A tryptophan, its broad ring set among valine, leucine and alanine side chains, marks the binding site on this TetR-like C-terminal domain-containing protein from an uncultured Subdoligranulum species. The site is mostly helical and hydrophobic, with scattered charges.

Target sequence: MDFLEENQGMVRTILNSNGKTVVLGVLNEQLEWDMKQHFRTAAQAGANPRQDPELLAVLYSGAVINCAQWWLTRGSRMTKEQVVDQFALLVQRL

Starting minibinder: SSSSLPRVLIAYFAFIVAFVAEPAIEALRESGDGDFDELARRMRRSLDRARERWRERYGDDPDVEAAFRRFLRALDKIARKLKKLAESQ

Predicted structure:
Amino acid sequence: MDFLEENQGMVRTILNSNGKTVVLGVLNEQLEWDMKQHFRTAAQAGANPRQDPELLAVLYSGAVINCAQWWLTRGSRMTKEQVVDQFALLVQRL
Amino acid sequence: SSSSLPRVLIAYFAFIVAFVAEPAIEALRESGDGDFDELARRMRRSLDRARERWRERYGDDPDVEAAFRRFLRALDKIARKLKKLAESQ
Repeated sequence: MDFLEENQGMVRTILNSNGKTVVLGVLNEQLEWDMKQHFRTAAQAGANPRQDPELLAVLYSGAVINCAQWWLTRGSRMTKEQVVDQFALLVQRL
Repeated sequence: SSSSLPRVLIAYFAFIVAFVAEPAIEALRESGDGDFDELARRMRRSLDRARERWRERYGDDPDVEAAFRRFLRALDKIARKLKKLAESQ
């Protein structure tokens, strides 16, 4: 009983919304940092002169995380390969 | 602008999808004992497989590889936070 409950508790933690929030929050923090570096470098080269690099980083990181959360939670009929390919096509048009 | 923004965004999306959806859940089911160090090892292996599929499909990109290394370090942070969350429940 206790063994199964302890193991189910860990799986339940990772699969429930709290666990998913922890995972996506850490990944969003890392992605946002990467985007800040990218946009700051681009601004130094003259790109996006009217746009704040931090706001751009928040915008793009939020889009990635929100799309990933959407696919993971609403059970899209796309496979993971299909959703990555669709995302890739859309992002390359930015 | 050339370069690495779309590829970094695509890589992060693919890594999240590969990490969160299937391989991590399967790894946890096989572990079954609450060993968070084993969980972290299984998550790293799943991410390594996704990284190799990325390289096969899109080729090498130094900025994506740098993002991947930072993503790997984030897995340890994730494991620690999940352990704390499980202890609070």

All structures and binding outcomes here are predictions, with no measured affinities behind them. The binder has three helices and meets the target mainly through the first and third. Each mutant is compared with the template, the best design so far, and its replacements are kept only if it improves on that design.

## Positions 13 and 17

With valine in place of Phe13 and isoleucine in place of Val17, predicted binding is about unchanged. Both lie in helix 1. Val13 keeps target Val64 and Phe87 but no longer reaches the rest of the ring's pocket, while Ile17 still meets target Trp71 and Lys80. The contacts do not explain why the lost packing costs so little.

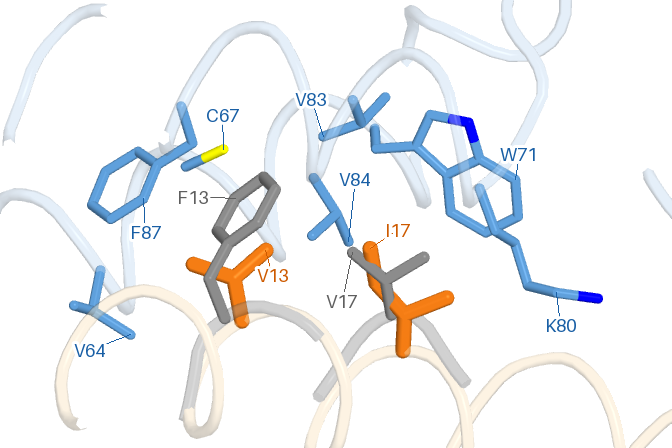
Valine in place of Phe13 and isoleucine in place of Val17, with old side chains gray, new ones orange and target residues, including Val64, Trp71 and Phe87, blue. Here and below, any dashes link polar atoms that lie close in one sampled model; the text goes by what most predictions agree on, which may be fewer bonds.

## Position 70

Threonine in place of Arg70 is expected to give a comparable binder. The helix 3 arginine forms a salt bridge with target Asp34, and threonine offers a hydrogen bond instead. The binder shifts and its Arg73 pairs with that aspartate, which may compensate.

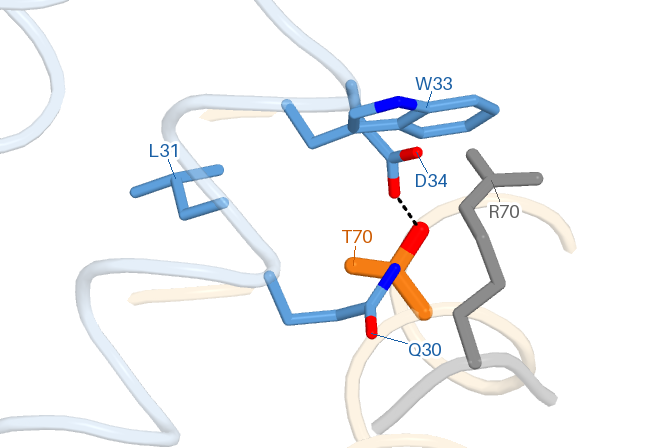
Threonine in place of Arg70, near target Gln30, Trp33 and Asp34.

## Position 25

Leucine in place of Ile25 makes little difference to predicted binding. This helix 1 position trades a glancing contact with target Leu15 for packing against target Lys20, apparently an even exchange.

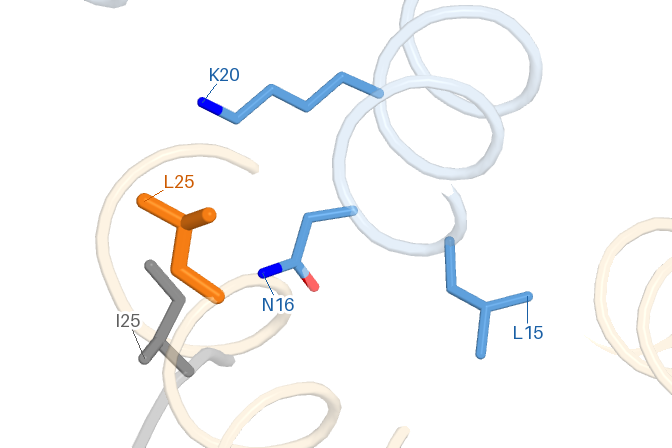
Leucine in place of Ile25, near target Leu15, Asn16 and Lys20.

## Position 77

A mutant with valine in place of Lys77 is expected to bind about as well. From helix 3, valine still rests on target Val26 but cannot form the salt bridge to target Glu29, suggesting that this pair is dispensable.

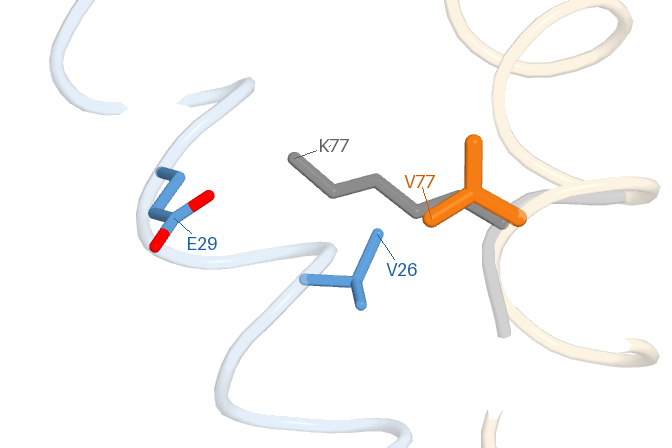
Valine in place of Lys77, near target Val26 and Glu29.

## Position 6

Lysine in place of Pro6 is expected to make a stronger binder, and it enters the template. Near the start of helix 1, proline lies against target Val91 and Gln92. Lysine keeps the valine contact, reaches target Leu94, and hydrogen-bonds to the backbone of target Gln92 and Leu94. Its long, amine-tipped chain probably secures the target's C-terminal end as proline cannot.

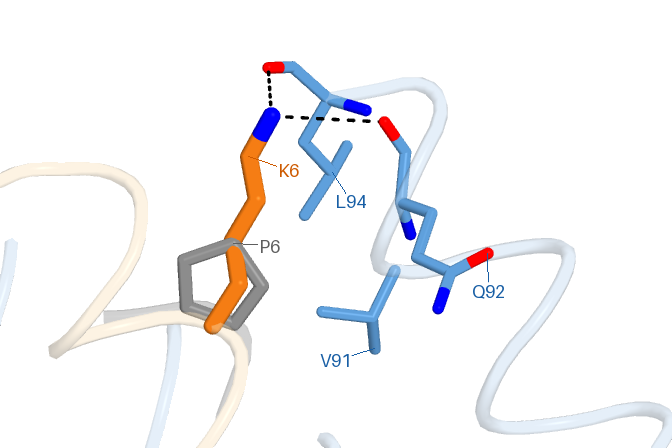
Lysine in place of Pro6, near target Val91, Gln92 and Leu94.

## Positions 5 and 16

With isoleucine in place of Leu5 and glutamine in place of Ile16, a weaker binder is expected. In helix 1, Ile5 loses target Phe39, while Gln16 stays against target Leu27 and hydrogen-bonds to target Asn28. The binder also moves. Either the lost packing or a polar amide in greasy surroundings could be responsible.

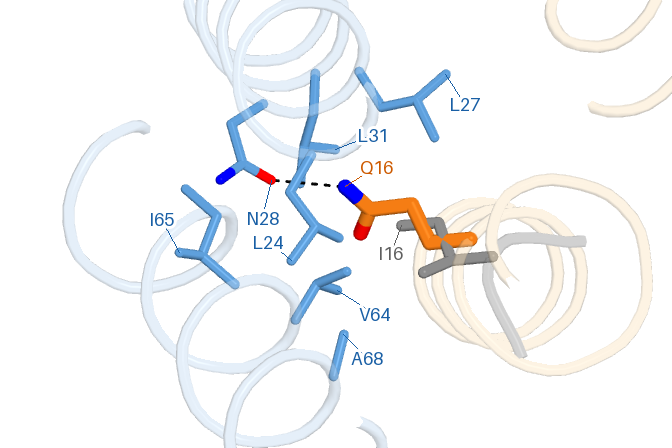
Glutamine in place of Ile16, near target Leu27, Asn28 and Leu31.

## Positions 40 and 83

Lysine in place of Ala40 and asparagine in place of Lys83 leave predicted binding much the same. Ala40 in helix 2 touches target Asp2 and Glu5, and Lys83 in helix 3 grazes target Asn7 and Met10. Neither replacement holds a lasting contact, so these interactions seem minor.

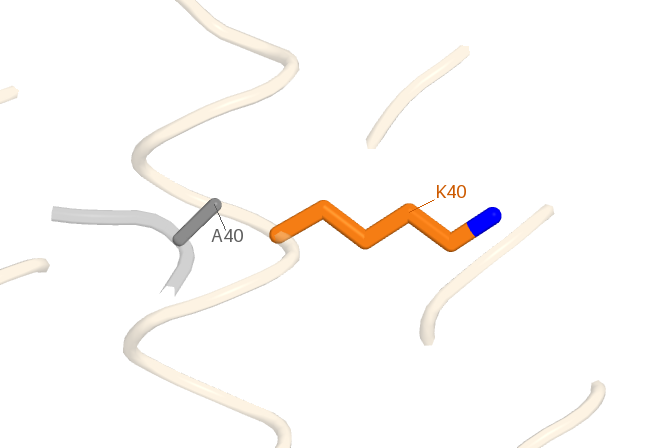
Lysine in place of Ala40, with the old binder laid onto the new pose.

## Positions 36 and 57

The mutant with histidine in place of Phe36 and lysine in place of Arg57 is expected to be a stronger binder, and both helix 2 replacements are kept. His36 retains target Gln8 and exchanges target Val11 for Arg12, while Lys57 only brushes target Asp85, the arginine's salt-bridge partner. Binder Asp37 gains a hydrogen bond to target Gln8, and binder Leu47 and Leu72 reach target Met1. These additions may help, but neither replacement can be credited alone.

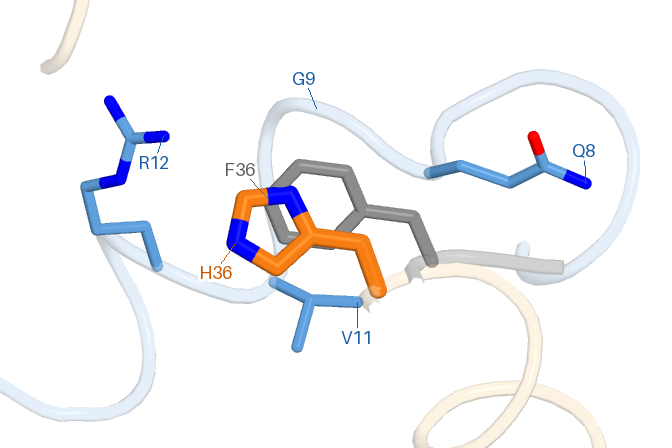
Histidine in place of Phe36, near target Gln8, Val11 and Arg12.

## Position 5

Methionine in place of Leu5 is expected to yield a weaker binder. It keeps target Met35, His38 and Phe39 and even adds target Tyr60, so its own contacts do not explain the decline. The cost of ordering a more flexible chain is one possibility.

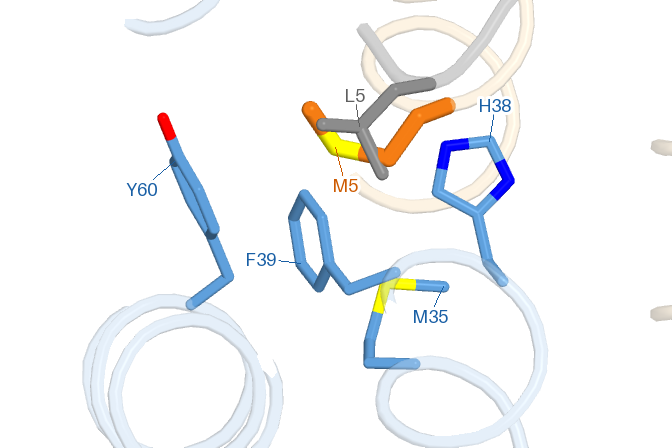
Methionine in place of Leu5, near target Met35, His38, Phe39 and Tyr60.

## Position 19

With leucine in place of Phe19, the design is expected to be a stronger binder and becomes the template. The helix 1 ring touches target Phe3 and Val23, whereas leucine meets target Leu27. The binder resettles, bringing its Tyr12 against target Asp34 and Met35, although its Leu5 and Leu9 leave that methionine. The smaller side chain may let the helix seat better.

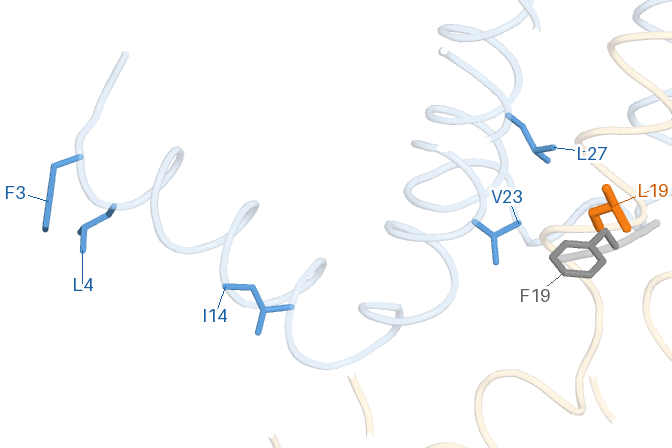
Leucine in place of Phe19, near target Phe3, Val23 and Leu27.

## Position 26

Isoleucine in place of Glu26 gives what is expected to be a weaker binder. This helix 1 position leaves target Lys20 for target Val11, and binder Ile25 loses target Gly19. An acidic side chain may suit the neighborhood of the lysine better.

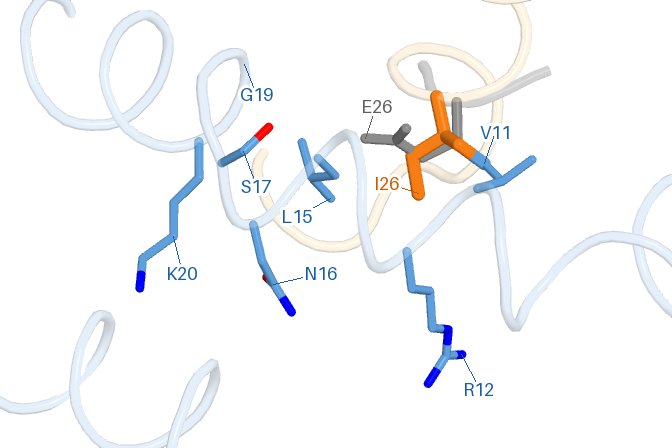
Isoleucine in place of Glu26, near target Val11, Gly19 and Lys20.

## Position 13

With tryptophan in place of Phe13, a much weaker binder is expected. Both rings touch target Val64, Cys67, Ala68, Val83, Val84 and Phe87. However, the binder shifts, its Lys6 letting go of target Leu94 and its Ile10 of target Val91. Since the smaller valine is tolerated in an earlier mutant, excess bulk is the likely problem.

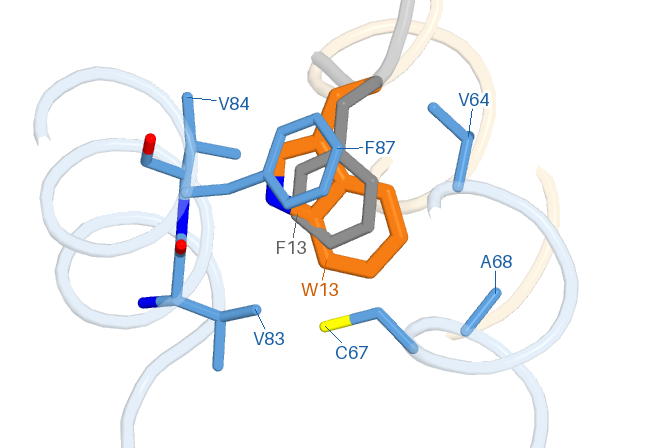
Tryptophan in place of Phe13, near target Val64, Cys67, Val84 and Phe87.

## Position 9

Lysine in place of Leu9 is expected to produce a far weaker binder. Leucine reaches from helix 1 to target Tyr60 and Val91, but lysine keeps only the tyrosine. The binder moves, and its Lys6 loses target Leu94. This hydrophobic patch probably accommodates a charge poorly.

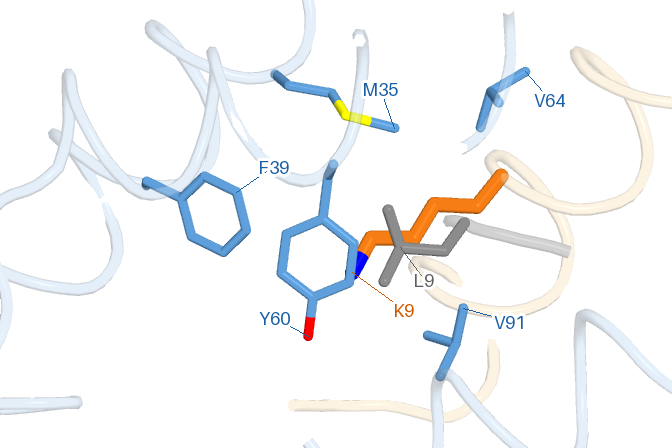
Lysine in place of Leu9, near target Met35, Tyr60 and Val91.

## Positions 20 and 79

Isoleucine in place of both Val20 and Ala79 is expected to make a stronger binder, and the pair joins the template. In helix 1, position 20 keeps target Leu72 and trades target Val23 and Leu24 for Ala68 and Trp71. Binder Glu22 also gains a salt bridge to target Lys80. Ile79 in helix 3, like the alanine, has no steady target partner. Packing at position 20 is a plausible cause, but the two replacements are not tested separately.

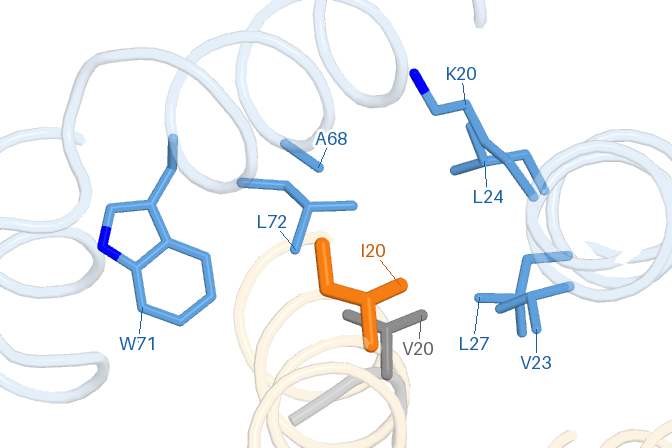
Isoleucine in place of Val20, near target Ala68, Trp71 and Leu72.

## Position 21

Serine in place of Ala21 leaves expected binding essentially level. Both small side chains reach from helix 1 to target Trp71, and the added hydroxyl seems to matter little.

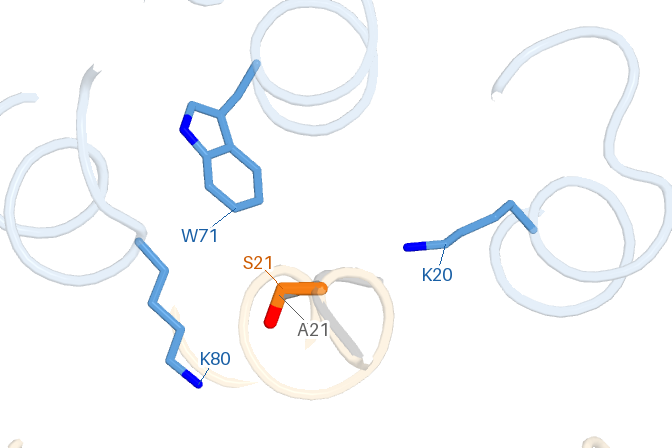
Serine in place of Ala21, near target Lys20, Trp71 and Lys80.

## Position 70 again

The mutant with isoleucine in place of Arg70 is expected to be a weaker binder. Isoleucine lies against target Gln30, Leu31 and Asp34, but the salt bridge disappears and the binder shifts. Arginine and threonine both give the aspartate a polar partner, which may be what isoleucine lacks.

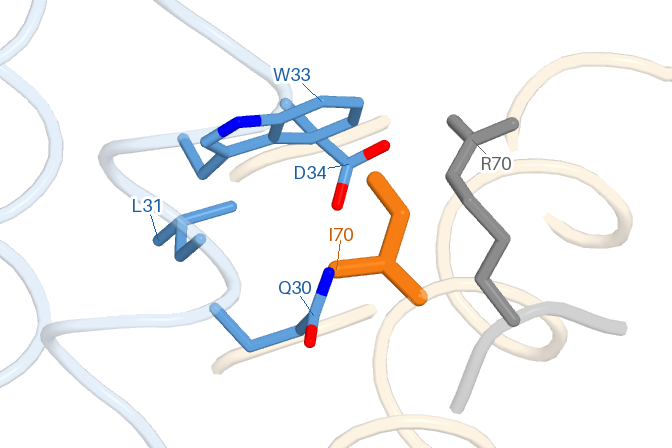
Isoleucine in place of Arg70, near target Gln30, Leu31, Trp33 and Asp34.

## Position 8

With isoleucine in place of Val8, an equivalent binder is expected. In the template this helix 1 valine has no consistent target contact, and isoleucine only skims target Met35, probably too lightly to count.

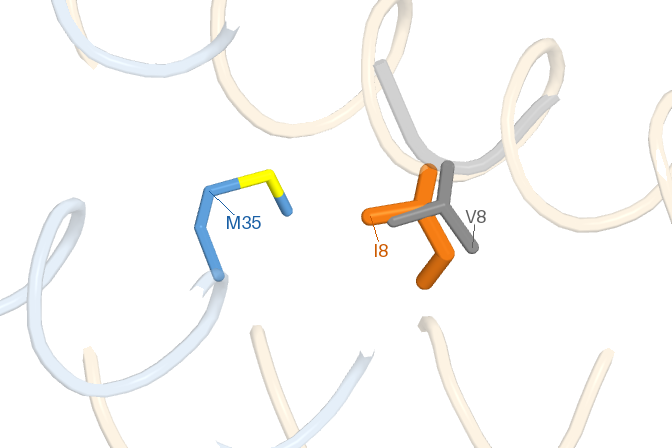
Isoleucine in place of Val8, near target Met35.

## Positions 14 and 17

Threonine in place of Ala14 and glutamate in place of Val17 are expected to give a much weaker binder. Both helix 1 positions lose target Val84, and position 17 also loses target Val83. Glu17 forms a salt bridge with target Lys80, but the binder moves and its Leu5 leaves target His38, Phe39 and Tyr60. Polar groups probably disrupt this hydrophobic face, though the share of each is unknown.

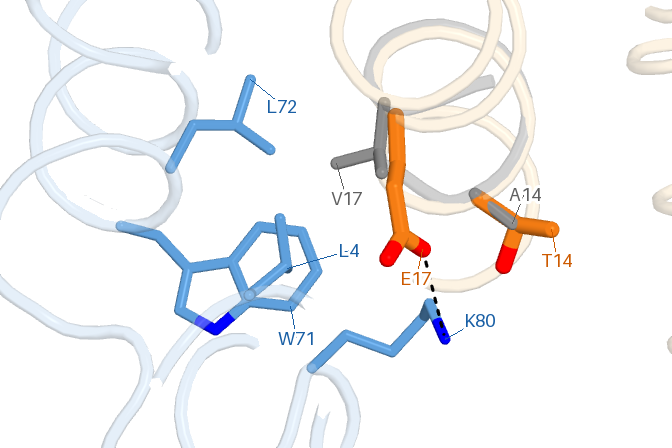
Glutamate in place of Val17 and threonine in place of Ala14, near target Trp71, Leu72 and Lys80, with the old binder laid onto the new pose.

## Position 78

With phenylalanine in place of Ile78, the expectation is a weaker binder. This helix 3 position keeps target Val23 and Val26 but exchanges target Leu27 for Val22. A flat ring may fit this aliphatic surface less well than a branched chain.

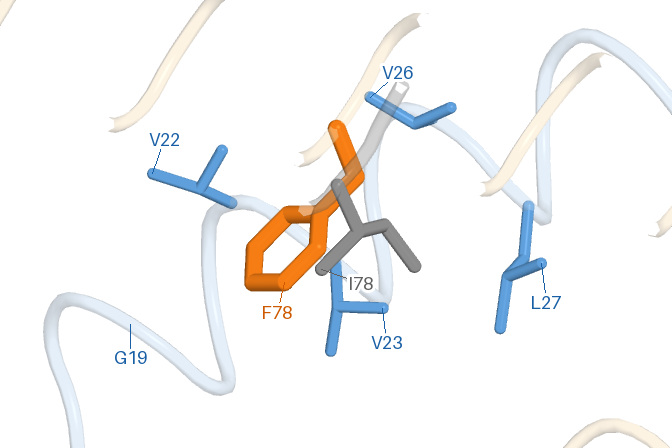
Phenylalanine in place of Ile78, near target Val22, Val23, Val26 and Leu27.

## The resulting design

Best sequence: SSSSLKRVLIAYFAFIVALIAEPAIEALRESGDGDHDELARRMRRSLDRARERWREKYGDDPDVEAAFRRFLRALDKIIRKLKKLAESQ

This design is expected to be a far stronger binder than the starting one. It carries the replacements Lys6, Leu19, Ile20, His36, Lys57 and Ile79.

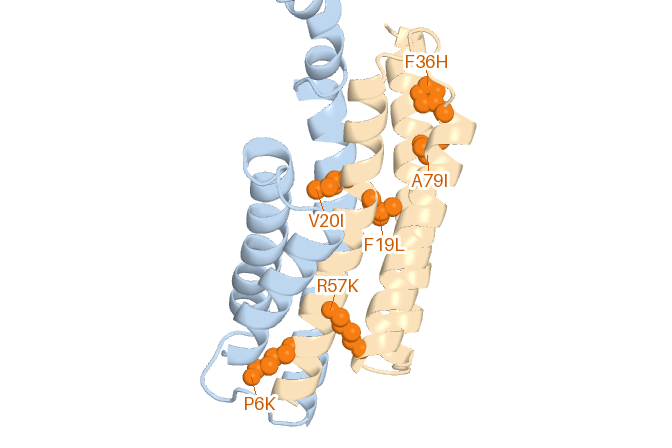
The final complex, with the target pale blue, the binder pale orange and side chains that differ from the start as orange spheres.

The predictions favor a binder whose first helix presents a closely fitted hydrophobic face. Leu5 and Leu9 lie by target Tyr60, Phe13 occupies the pocket around target Val64 and Phe87, Ile16 and Leu19 meet target Leu27, and Val17 and Ile20 rest on target Trp71. Ile78 extends this surface from helix 3.

Around that face, they favor lysine at binder position 6 to bond with the target's terminal backbone, a hydrogen-bond donor at 70 for target Asp34, and glutamate over isoleucine at 26. They disfavor a positive charge at 9, tryptophan at 13, methionine at 5, phenylalanine at 78, and polar replacements made together at 14 and 17.